The target is a protein from the Bacillaceae that contains a DUF2487 domain. Its binding site combines a stretch of strand with neighbouring helices, and presents a mixture of hydrophobic, polar and acidic side chains.

Target sequence: MKYQTADMEMFERSREYIDTVIIPLNAITFEKGVSQAVASYEYLSLLTYELERELKGRIFLAHPVPYSKESGQESKKALLNHWRTFYSEAGFTYIRFLTTDNKWITVSDQEQILWFPSIQTDKMPREAIKQVLDDHTDQIKELLQDAWKTD

Starting minibinder, 70 residues long: SDEYAELREHRDELVERFAEKFPRLSREETEEIVDRILDGESILAIAERFGVSPNFLNYVWGRAKKAIRQ

The predicted pose of the binder on its target:
């Protein structure tokens, strides 16, 4: 399920089966690295859309959480705790933040924040992009399936 | 460290398990990852060096340890 009106009727009927939320963390800047931040956003969008397509029956792809690229560790911790609590109270059992920004790795434990490297899709053949995307999707899917097996 | 002494005897099996889970890494990169883990380097530092998810690297390592110690 995605954060889109087209999905809302099925989401409401399937609510009890959709226990997992994937929350993209999107850096925004107008200082240095603007193009790199935009490219990372575009890759994260590709990755999350492909992941949702493969796991449609159990995952909800949340509206992205924007943050300032320049924000410090305490700001990141506060943001993480706010949205984790929000989605937990909304009834999601499995809450995972997805990022390409390595500054998140030290903010929380590894289970809450999944980090993957961004790629420059404008510099790569389409087949190479698909291979990287499939690899990262398969890795996230395996991590989620392992977490779900404890039930 | 000495806690990994038994696991070092299974280095080649570890390399094969990691190669299966990281198909886009070279054989040499996969061997280096395994050797660095067995030498006690942190998963996070290794993942950053080789551009892989630390979450998935740790998961693969945990699964491989269980499989060998059974």
């Amino acid at each position: 399920m995605k954060y889109q009106t087209a999905d809302m009727e099925m989401f409401e009927r399937s609510r009890e089966y959709i226990d997992t939320v994937i929350i993209p963390l999107n850096a925004i800047t107008f200082e240095k690295g603007v193009s790199q931040a935009v490219a990372s956003y575009e890759y994260l969008s590709l990755l999350t859309y492909e992941l949702e397509r493969e796991l449609k029956g159990r995952i909800f792809l949340a509206h992205p959480v924007p943050y300032s690229k320049e924000s410090g560790q305490e700001s990141k911790k506060a943001l993480l705790n706010h949205w984790r609590t929000f989605y937990s109270e909304a009834g999601f059992t499995y809450i995972r933040f997805l990022t390409t920004d390595n500054k998140w790795i030290t903010v929380s434990d590894q289970e809450q924040i999944l980090w993957f490297p961004s790629i420059q899709t404008d510099k790569m053949p389409r087949e190479a992009i698909k291979q990287v995307l499939d690899d990262h999707t398969d890795q996230i899917k395996e991590l989620l399936q392992d977490a779900w097996k404890t039930d | 460290s000495d806690e990994y002494a038994e696991l070092r005897e299974h280095r080649d099996e570890l390399v094969e398990r990691f190669a299966e889970k990281f198909p886009r890494l070279s054989r040499e990169e996969t061997e280096e990852i395994v050797d660095r883990i067995l030498d006690g380097e942190s998963i996070l530092a290794i993942a950053e060096r080789f551009g892989v998810s630390p979450n998935f690297l740790n998961y693969v390592w945990g699964r491989a340890k269980k499989a060998i110690r059974q």

All structures and effects described here are a structural model's predictions, plausible but untested by experiment. Residues numbered above 100 belong to the target, and those up to 70 to the binder. Each step mutates the current lead, meaning the best design so far, and is judged against it.

What happens with E48L/G62R, when the binder's Glu48, in helix 3, only grazes the target's Asn102, and Gly62, in helix 4, has no lasting contact? Predicted binding is stronger, and this design becomes the current lead. Leu48 rests against Trp115, while Arg62 forms a salt bridge with Asp146. Covering an aromatic ring and pairing opposite charges could both help, but the mutations arrive together, so neither can claim the gain.

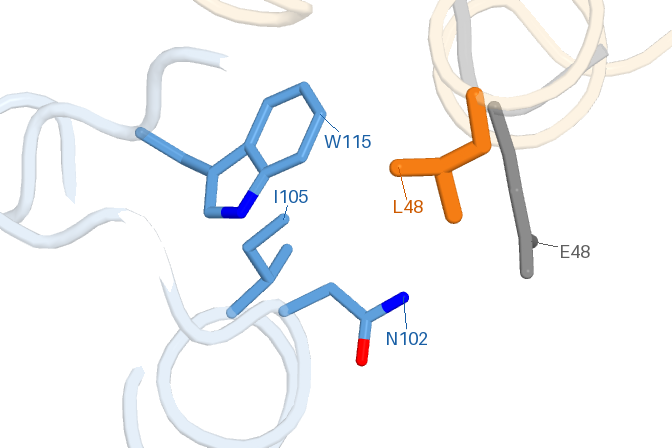
E48L near Asn102, Ile105 and Trp115, with the old side chain gray, the new one orange and the target's residues blue. Dashes in these pictures mark polar contacts in a single prediction; the text follows the consensus of the predictions, so the two can differ.

Lys21, in helix 1, forms a salt bridge with Glu142, while Tyr59, in helix 4, hydrogen-bonds to that glutamate and lies against it, Leu143 and Asp146. How does K21R/Y59D fare? Predicted affinity decreases sharply. Arg21 preserves the salt bridge, but Asp59 brings negative charge close to Glu142 and Asp146, and the binder's Phe56 loses touch with Glu142 and Leu143. Repulsion is the likely cause, and new salt bridges from Arg63 do not make up the loss.

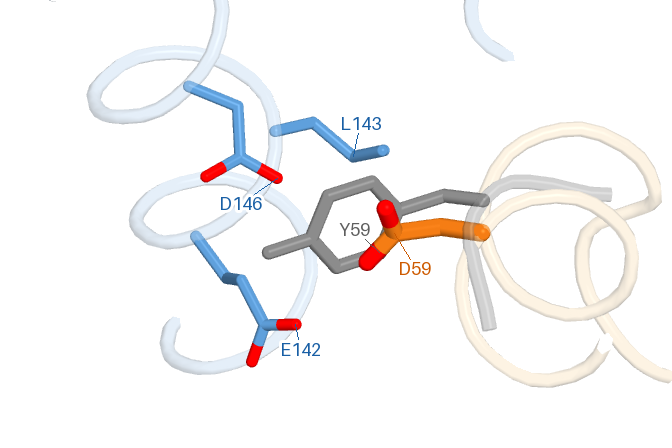
Y59D beside the target's Glu142, Leu143 and Asp146.

What about Y59R/R62M, which puts a positive charge where Tyr59 meets those acids and replaces the arginine paired with Asp146? The result is inferior by the score. Arg59 forms salt bridges with both acids and Arg63 reaches Asp146, while Met62 finds no steady partner. The contacts do not readily explain the decline, a reminder that added salt bridges need not make a better design.

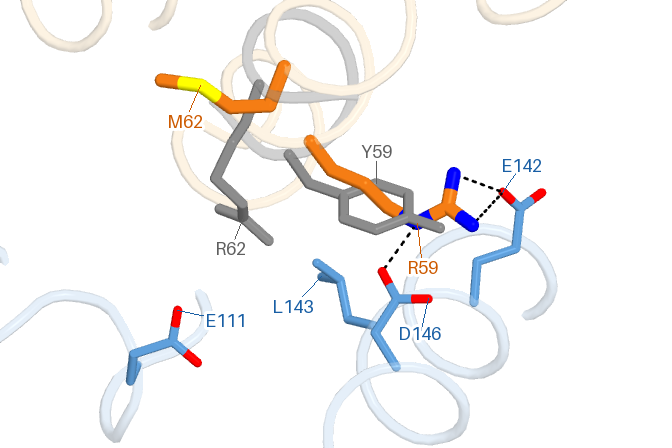
Y59R/R62M with the target's Glu111, Glu142, Leu143 and Asp146.

In the current lead, Asn55 of helix 4 hydrogen-bonds to the strand backbone at Ile113 and Trp115 and touches Leu114. What does N55E do? It is predicted to be tolerated, with no clear change, and is not carried forward. Glu55 keeps the bond to Trp115 and lies along Ile113 and Leu114, so added packing may offset the lost bond to Ile113.

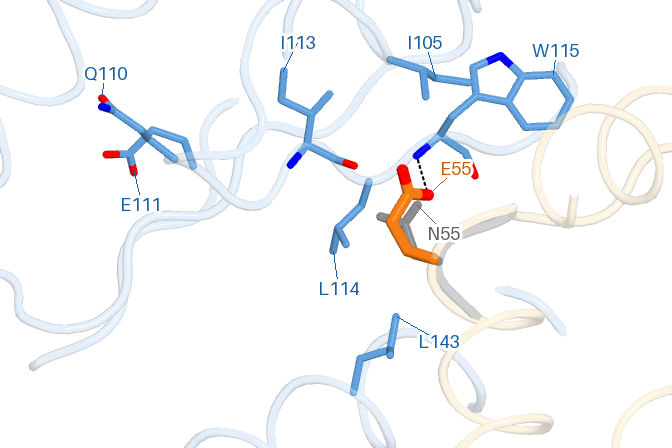
N55E among target residues including Ile113, Leu114 and Trp115.

Arg24, in a binder loop, lies across Gln131, Val132 and Asp135, forming a salt bridge with the aspartate. What follows if it changes along with the strand-bonding Asn55, in R24Y/N55I? The modelled interface deteriorates greatly. Tyr24 touches Asp135 and hydrogen-bonds to Gln139, but leaves Gln131 and Val132. Ile55 makes broad contact around the strand, yet its side chain cannot hydrogen-bond. Covering backbone polar groups without satisfying them may be costly, though either mutation could be responsible.

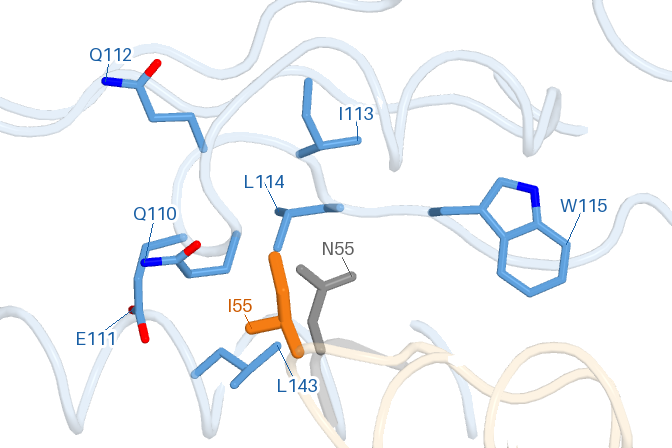
N55I with the target's Gln110 through Trp115, and Leu143.

How do the same sites, Arg24 by Asp135 and Asn55 on the strand, respond to trading residues in R24N/N55R? Predicted binding is weaker. Asn24 hydrogen-bonds to Gln131 and Asp135 but no longer reaches Val132. Arg55 turns to Glu111, engaging its charge and its backbone, and gives up the bonds to Ile113 and Trp115. The new polar contacts appear to be worth less than those they replace.

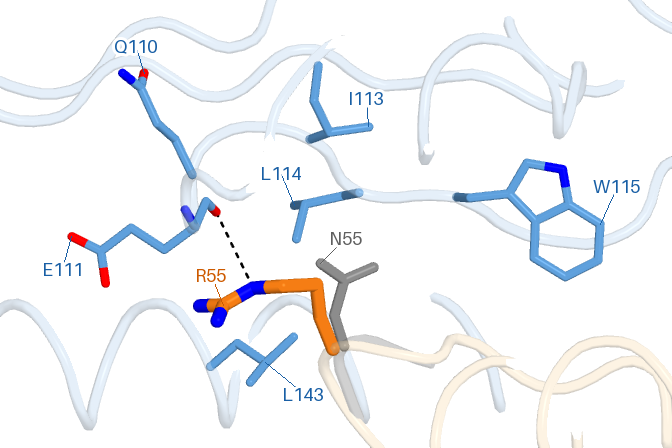
N55R near the target's Glu111, Ile113, Leu114 and Trp115.

Pro23, in the loop, only brushes Asp135. Does P23L make a difference? Predicted affinity is essentially unchanged, and the current lead keeps its proline. Leu23 makes no stable contact, which suggests that a hydrophobic side chain has little to reach from here.

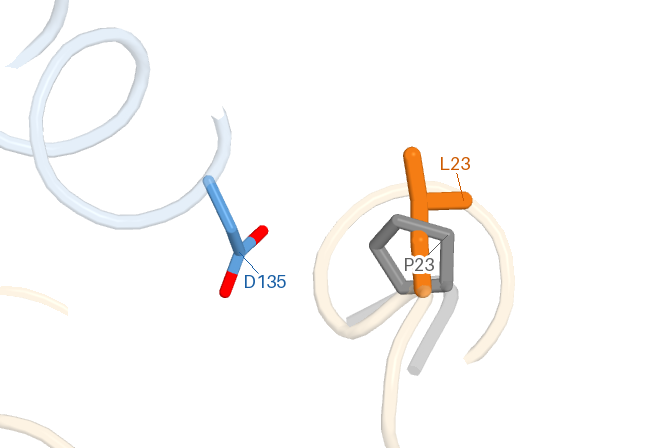
P23L and the target's Asp135.

What comes of P23Q/R24M/L48F/N55L, which alters the loop residues beside Asp135, the leucine on Trp115 and the asparagine bonded to the strand? The combination is predicted to be damaging. Gln23 stays clear of the target, and Met24 touches only Asp135. Phe48 spreads over Asn102, Ile105 and Trp115, while Leu55 meets Glu111 and Leu143 without bonding to the backbone. Losses at positions 24 and 55 plausibly outweigh any benefit from the larger ring.

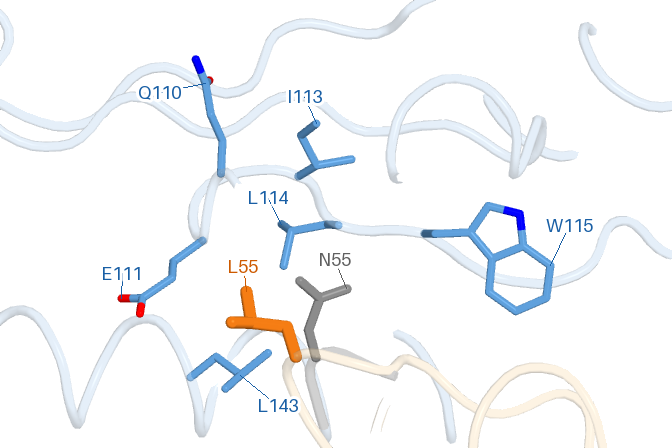
N55L with target residues including Glu111, Ile113, Trp115 and Leu143.

Ser53, just before helix 4, hydrogen-bonds to the Trp115 backbone and touches Phe116. Within that helix, Pro54 leans on Trp115, Phe56 sits against Gln139, Glu142 and Leu143, and Arg63 lies near the like-charged Lys149. Where does S53L/P54W/F56L/R63N take the design? Predicted affinity decreases. The binder shifts, with Leu53 reaching Leu114, Phe116 and the helix around Ile140, and Trp54 covering Ile105, Gln110 and Trp115. Leu56 keeps the old neighbours, Asn63 has no steady partner, and Arg24 slips off Val132. The added bulk may displace the binder from a better fit.

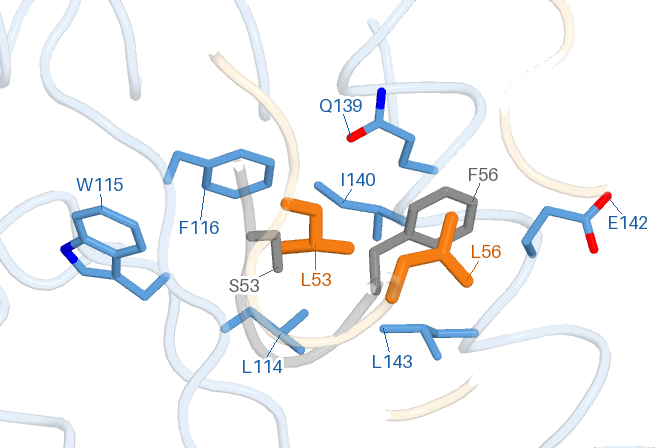
S53L and F56L amid target residues including Trp115, Phe116, Gln139 and Leu143.

What if R24L alone replaces the arginine that spans Gln131, Val132 and Asp135 and pairs with the aspartate's charge? The modelled interface improves, and Leu24 joins the current lead. It touches the same residues without the salt bridge. This suggests that fit matters more than charge here, with a compact hydrophobic side chain covering the patch at less cost than a long, flexible, charged one.

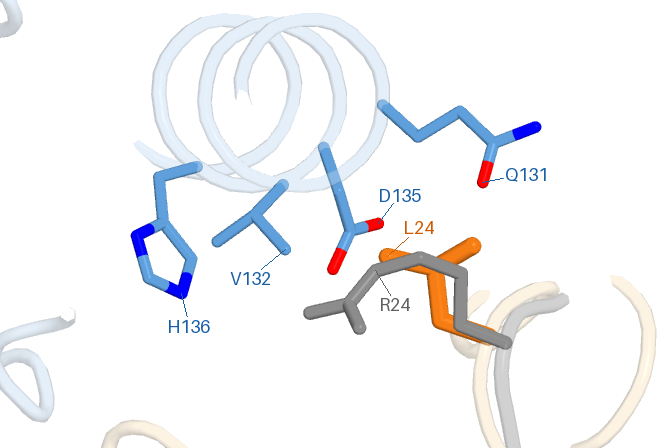
R24L against the target's Gln131, Val132, Asp135 and His136.

Glu6, in a loop, and Asp39, in helix 2, make no regular target contact, whereas Asn55 bonds to the strand and Tyr59 to Glu142. What is the effect of E6D/D39A/N55Q/Y59H? The set is predicted to be advantageous, and all four mutations are carried forward. Gln55 retains the backbone bonds to Ile113 and Trp115 and adds packing against Ile113. His59 reproduces the tyrosine's contacts, while Asp6 and Ala39 remain off the interface. The longer amide may fit the strand better, but its contribution is not isolated.

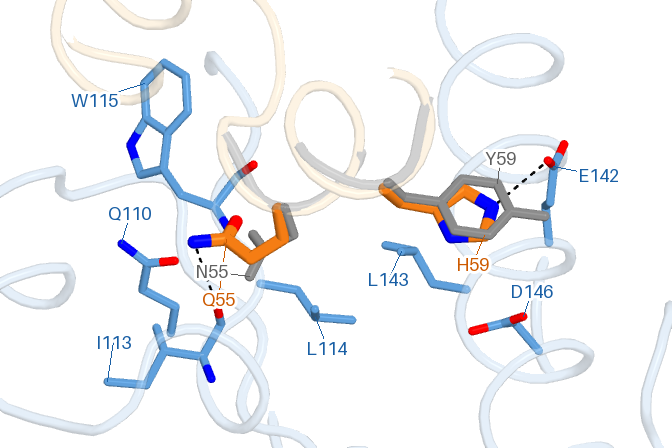
N55Q and Y59H with target residues including Ile113, Trp115, Glu142 and Asp146.

With Leu24 covering Gln131, Val132 and Asp135, and Gln55 bonded to the strand, how does L24G/Q55N compare? Predicted binding is much weaker. Gly24 hardly reaches Asp135, while Asn55 keeps the backbone bonds but loses the packing against Ile113. Since asparagine serves in earlier leads, removing the leucine side chain is probably the larger cost.

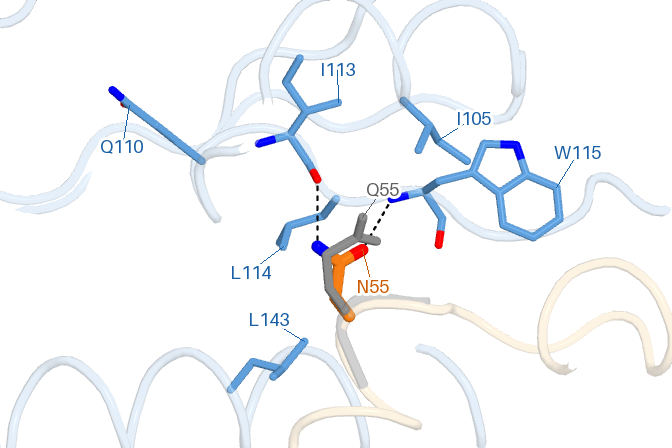
Q55N beside target residues including Ile113, Leu114 and Trp115.

What should we expect from S53V/F56A, given that Ser53 bonds to the Trp115 backbone and Phe56 lies against Gln139, Glu142 and Leu143? This design is far inferior by the score. The binder cannot be placed reliably on the target, so no new contacts can be described. Valine lacks the serine's hydroxyl and alanine lacks the ring, and either loss might undermine docking.

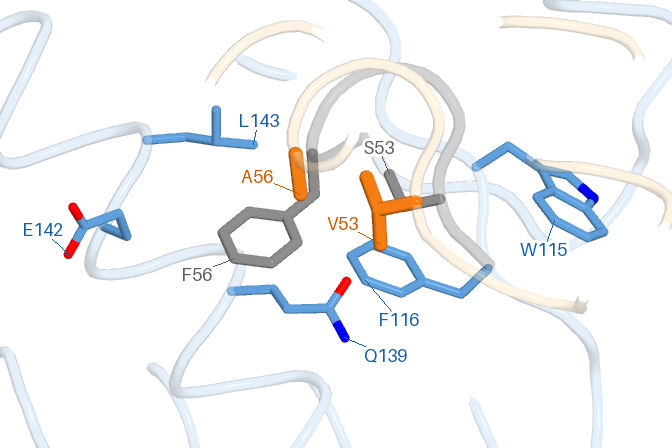
S53V/F56A with the target's Trp115, Phe116, Gln139, Glu142 and Leu143.

Leu48 rests on Trp115, and Ser53 bonds to that residue's backbone. How does the interface take L48W/S53I? Predicted affinity decreases steeply. Trp48 lies against Asn102 and Ile105 instead of Trp115, and Ile53 meets Phe116, His136 and Gln139. The serine's hydrogen bond disappears, as does the one from Gln55 to Trp115, so the larger residues seem to loosen the hold on the strand.

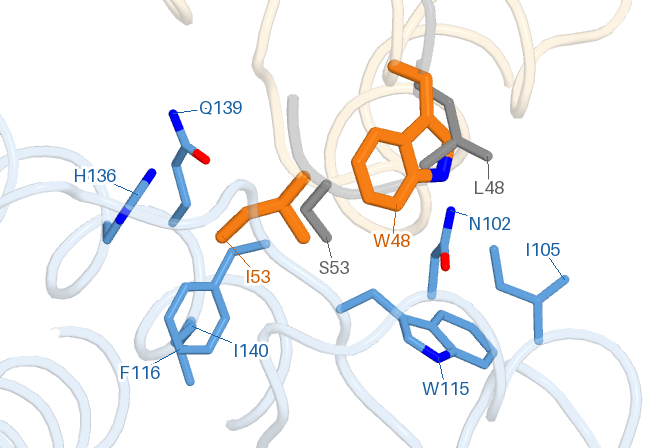
L48W/S53I among target residues including Asn102, Ile105, Trp115 and Phe116.

In the current lead, Arg62 now pairs with Glu111, while Arg63 pairs with Asp146 and sits near Lys149. What does R62L/R63K change? Predicted binding stays about level, and the arginines are retained. Leu62 has no persistent contact, and Lys63 keeps the bridge to Asp146 without the close approach to Lys149. Either the Glu111 bridge contributes little, or reduced repulsion offsets its loss.

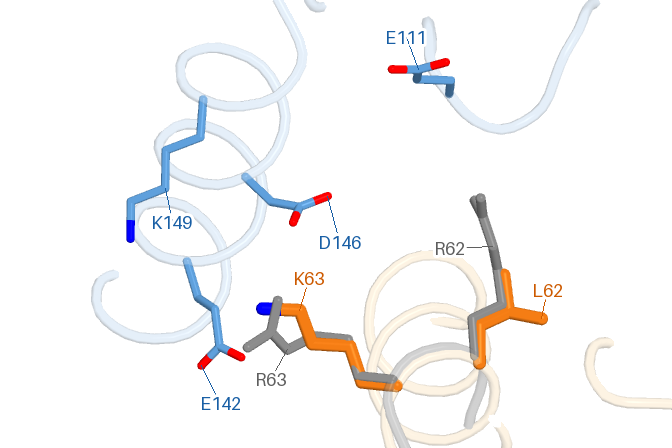
R62L/R63K near the target's Glu111, Glu142, Asp146 and Lys149.

The loop's Phe22 skims Gln139, Leu24 covers the Val132 patch, Leu44 of helix 3 touches Ile105, and Phe56 meets the helix around Leu143. What results from F22L/L24Q/L44G/F56W? The modelled interface deteriorates severely. Leu22 and Gly44 have no steady hold on the target, and Gln24 only grazes Asp135, though Trp56 keeps the phenylalanine's partners. Lost hydrophobic contact at positions 24 and 44 is a reasonable explanation, even with Leu48 and Pro54 now touching Ile105.

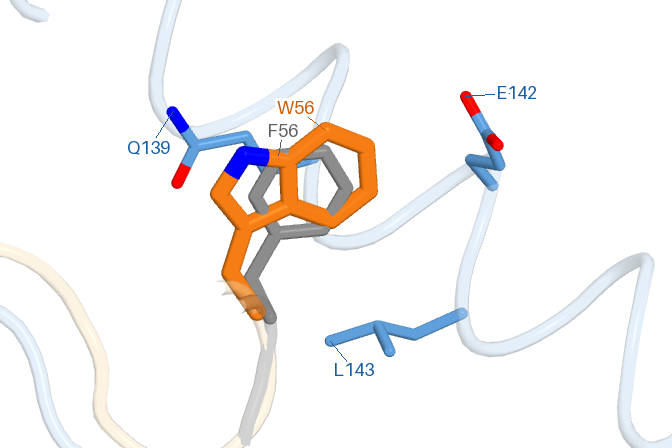
F56W against the target's Gln139, Glu142 and Leu143.

And how does P23K/L24F/L44A/F56W do, replacing the proline near Asp135, the leucines on Val132 and Ile105, and the ring on Leu143? Predicted binding is weaker. Phe24 and Trp56 keep their predecessors' partners, Lys23 brushes Asp135 and Asp138, and Ala44 scarcely reaches Ile105 and Gln110. Leu48 and Pro54 again pick up Ile105. Shortening Leu44 may cost packing, or the larger rings may fit less well, and the contacts cannot settle which.

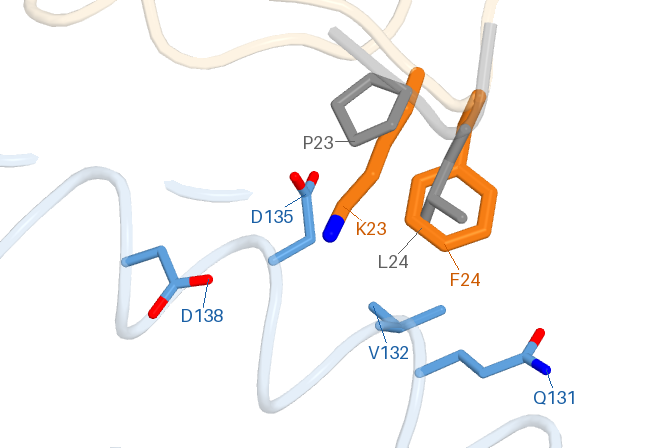
P23K and L24F with the target's Gln131, Val132, Asp135 and Asp138.

What does F56P do by itself, putting proline where the ring meets Gln139, Glu142 and Leu143? It is predicted to be highly damaging. Pro56 touches Phe116, Gln139 and Leu143, but Gln55 loses its hydrogen bond to Trp115, and His59 its bond to Glu142. Proline is smaller and constrains the backbone, so it probably changes how helix 4 sits, disturbing contacts on both sides.

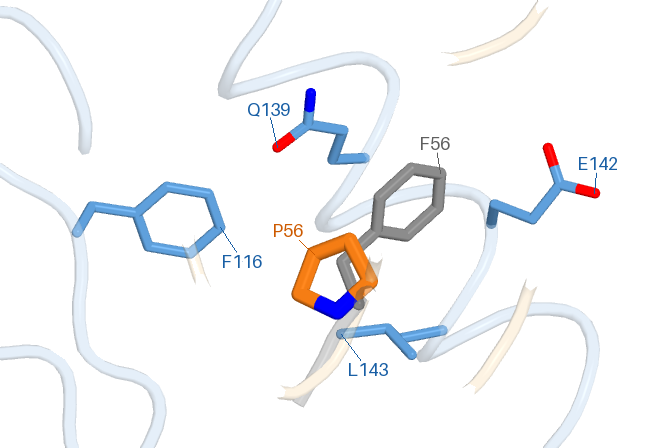
F56P beside the target's Phe116, Gln139, Glu142 and Leu143.

The best design overall carries E6D/R24L/D39A/E48L/N55Q/Y59H/G62R. It is far superior to the start by the score, and its interface is predicted with confidence.

Its sequence: SDEYADLREHRDELVERFAEKFPLLSREETEEIVDRILAGESILAIALRFGVSPQFLNHVWRRAKKAIRQ

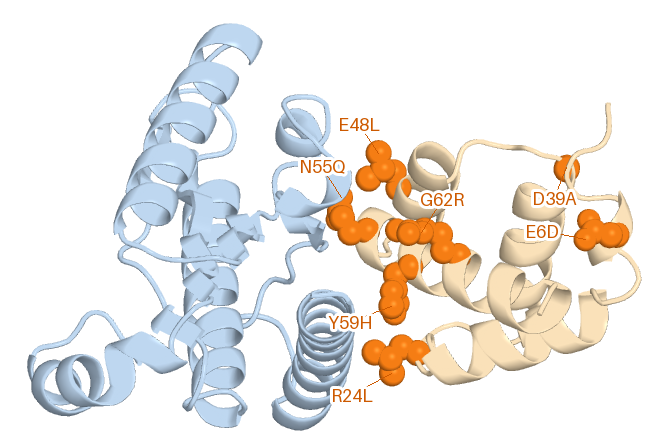
The whole final complex, with the target pale blue, the binder pale orange and side chains that differ from the start as orange spheres.

What, then, does this target want from a binder? Along the strand, the predictions favor side chains that hydrogen-bond to the backbone of Ile113 and Trp115: a small serine at position 53 and an amide at 55, where glutamine appears in the best design and glutamate is also tolerated. Around these they favor well-fitted hydrophobic residues, with Leu48 and Pro54 on Trp115, Leu44 on Ile105, and Phe56 against Gln139, Glu142 and Leu143. Leucine at 24, over Gln131, Val132 and Asp135, is the one gain traced to a single mutation.

The acidic Glu142 and Asp146 are best met in these models by a hydrogen-bonding ring, histidine or tyrosine, at 59, with positive side chains at 21 and 63. Positions 23 and 62 seem more forgiving. The predictions argue against proline at 56 and, on the less direct evidence of combined mutations, against an acid at 59, hydrophobic replacements at 53 or 55, and cutting back the side chains at 24, 44 or 56.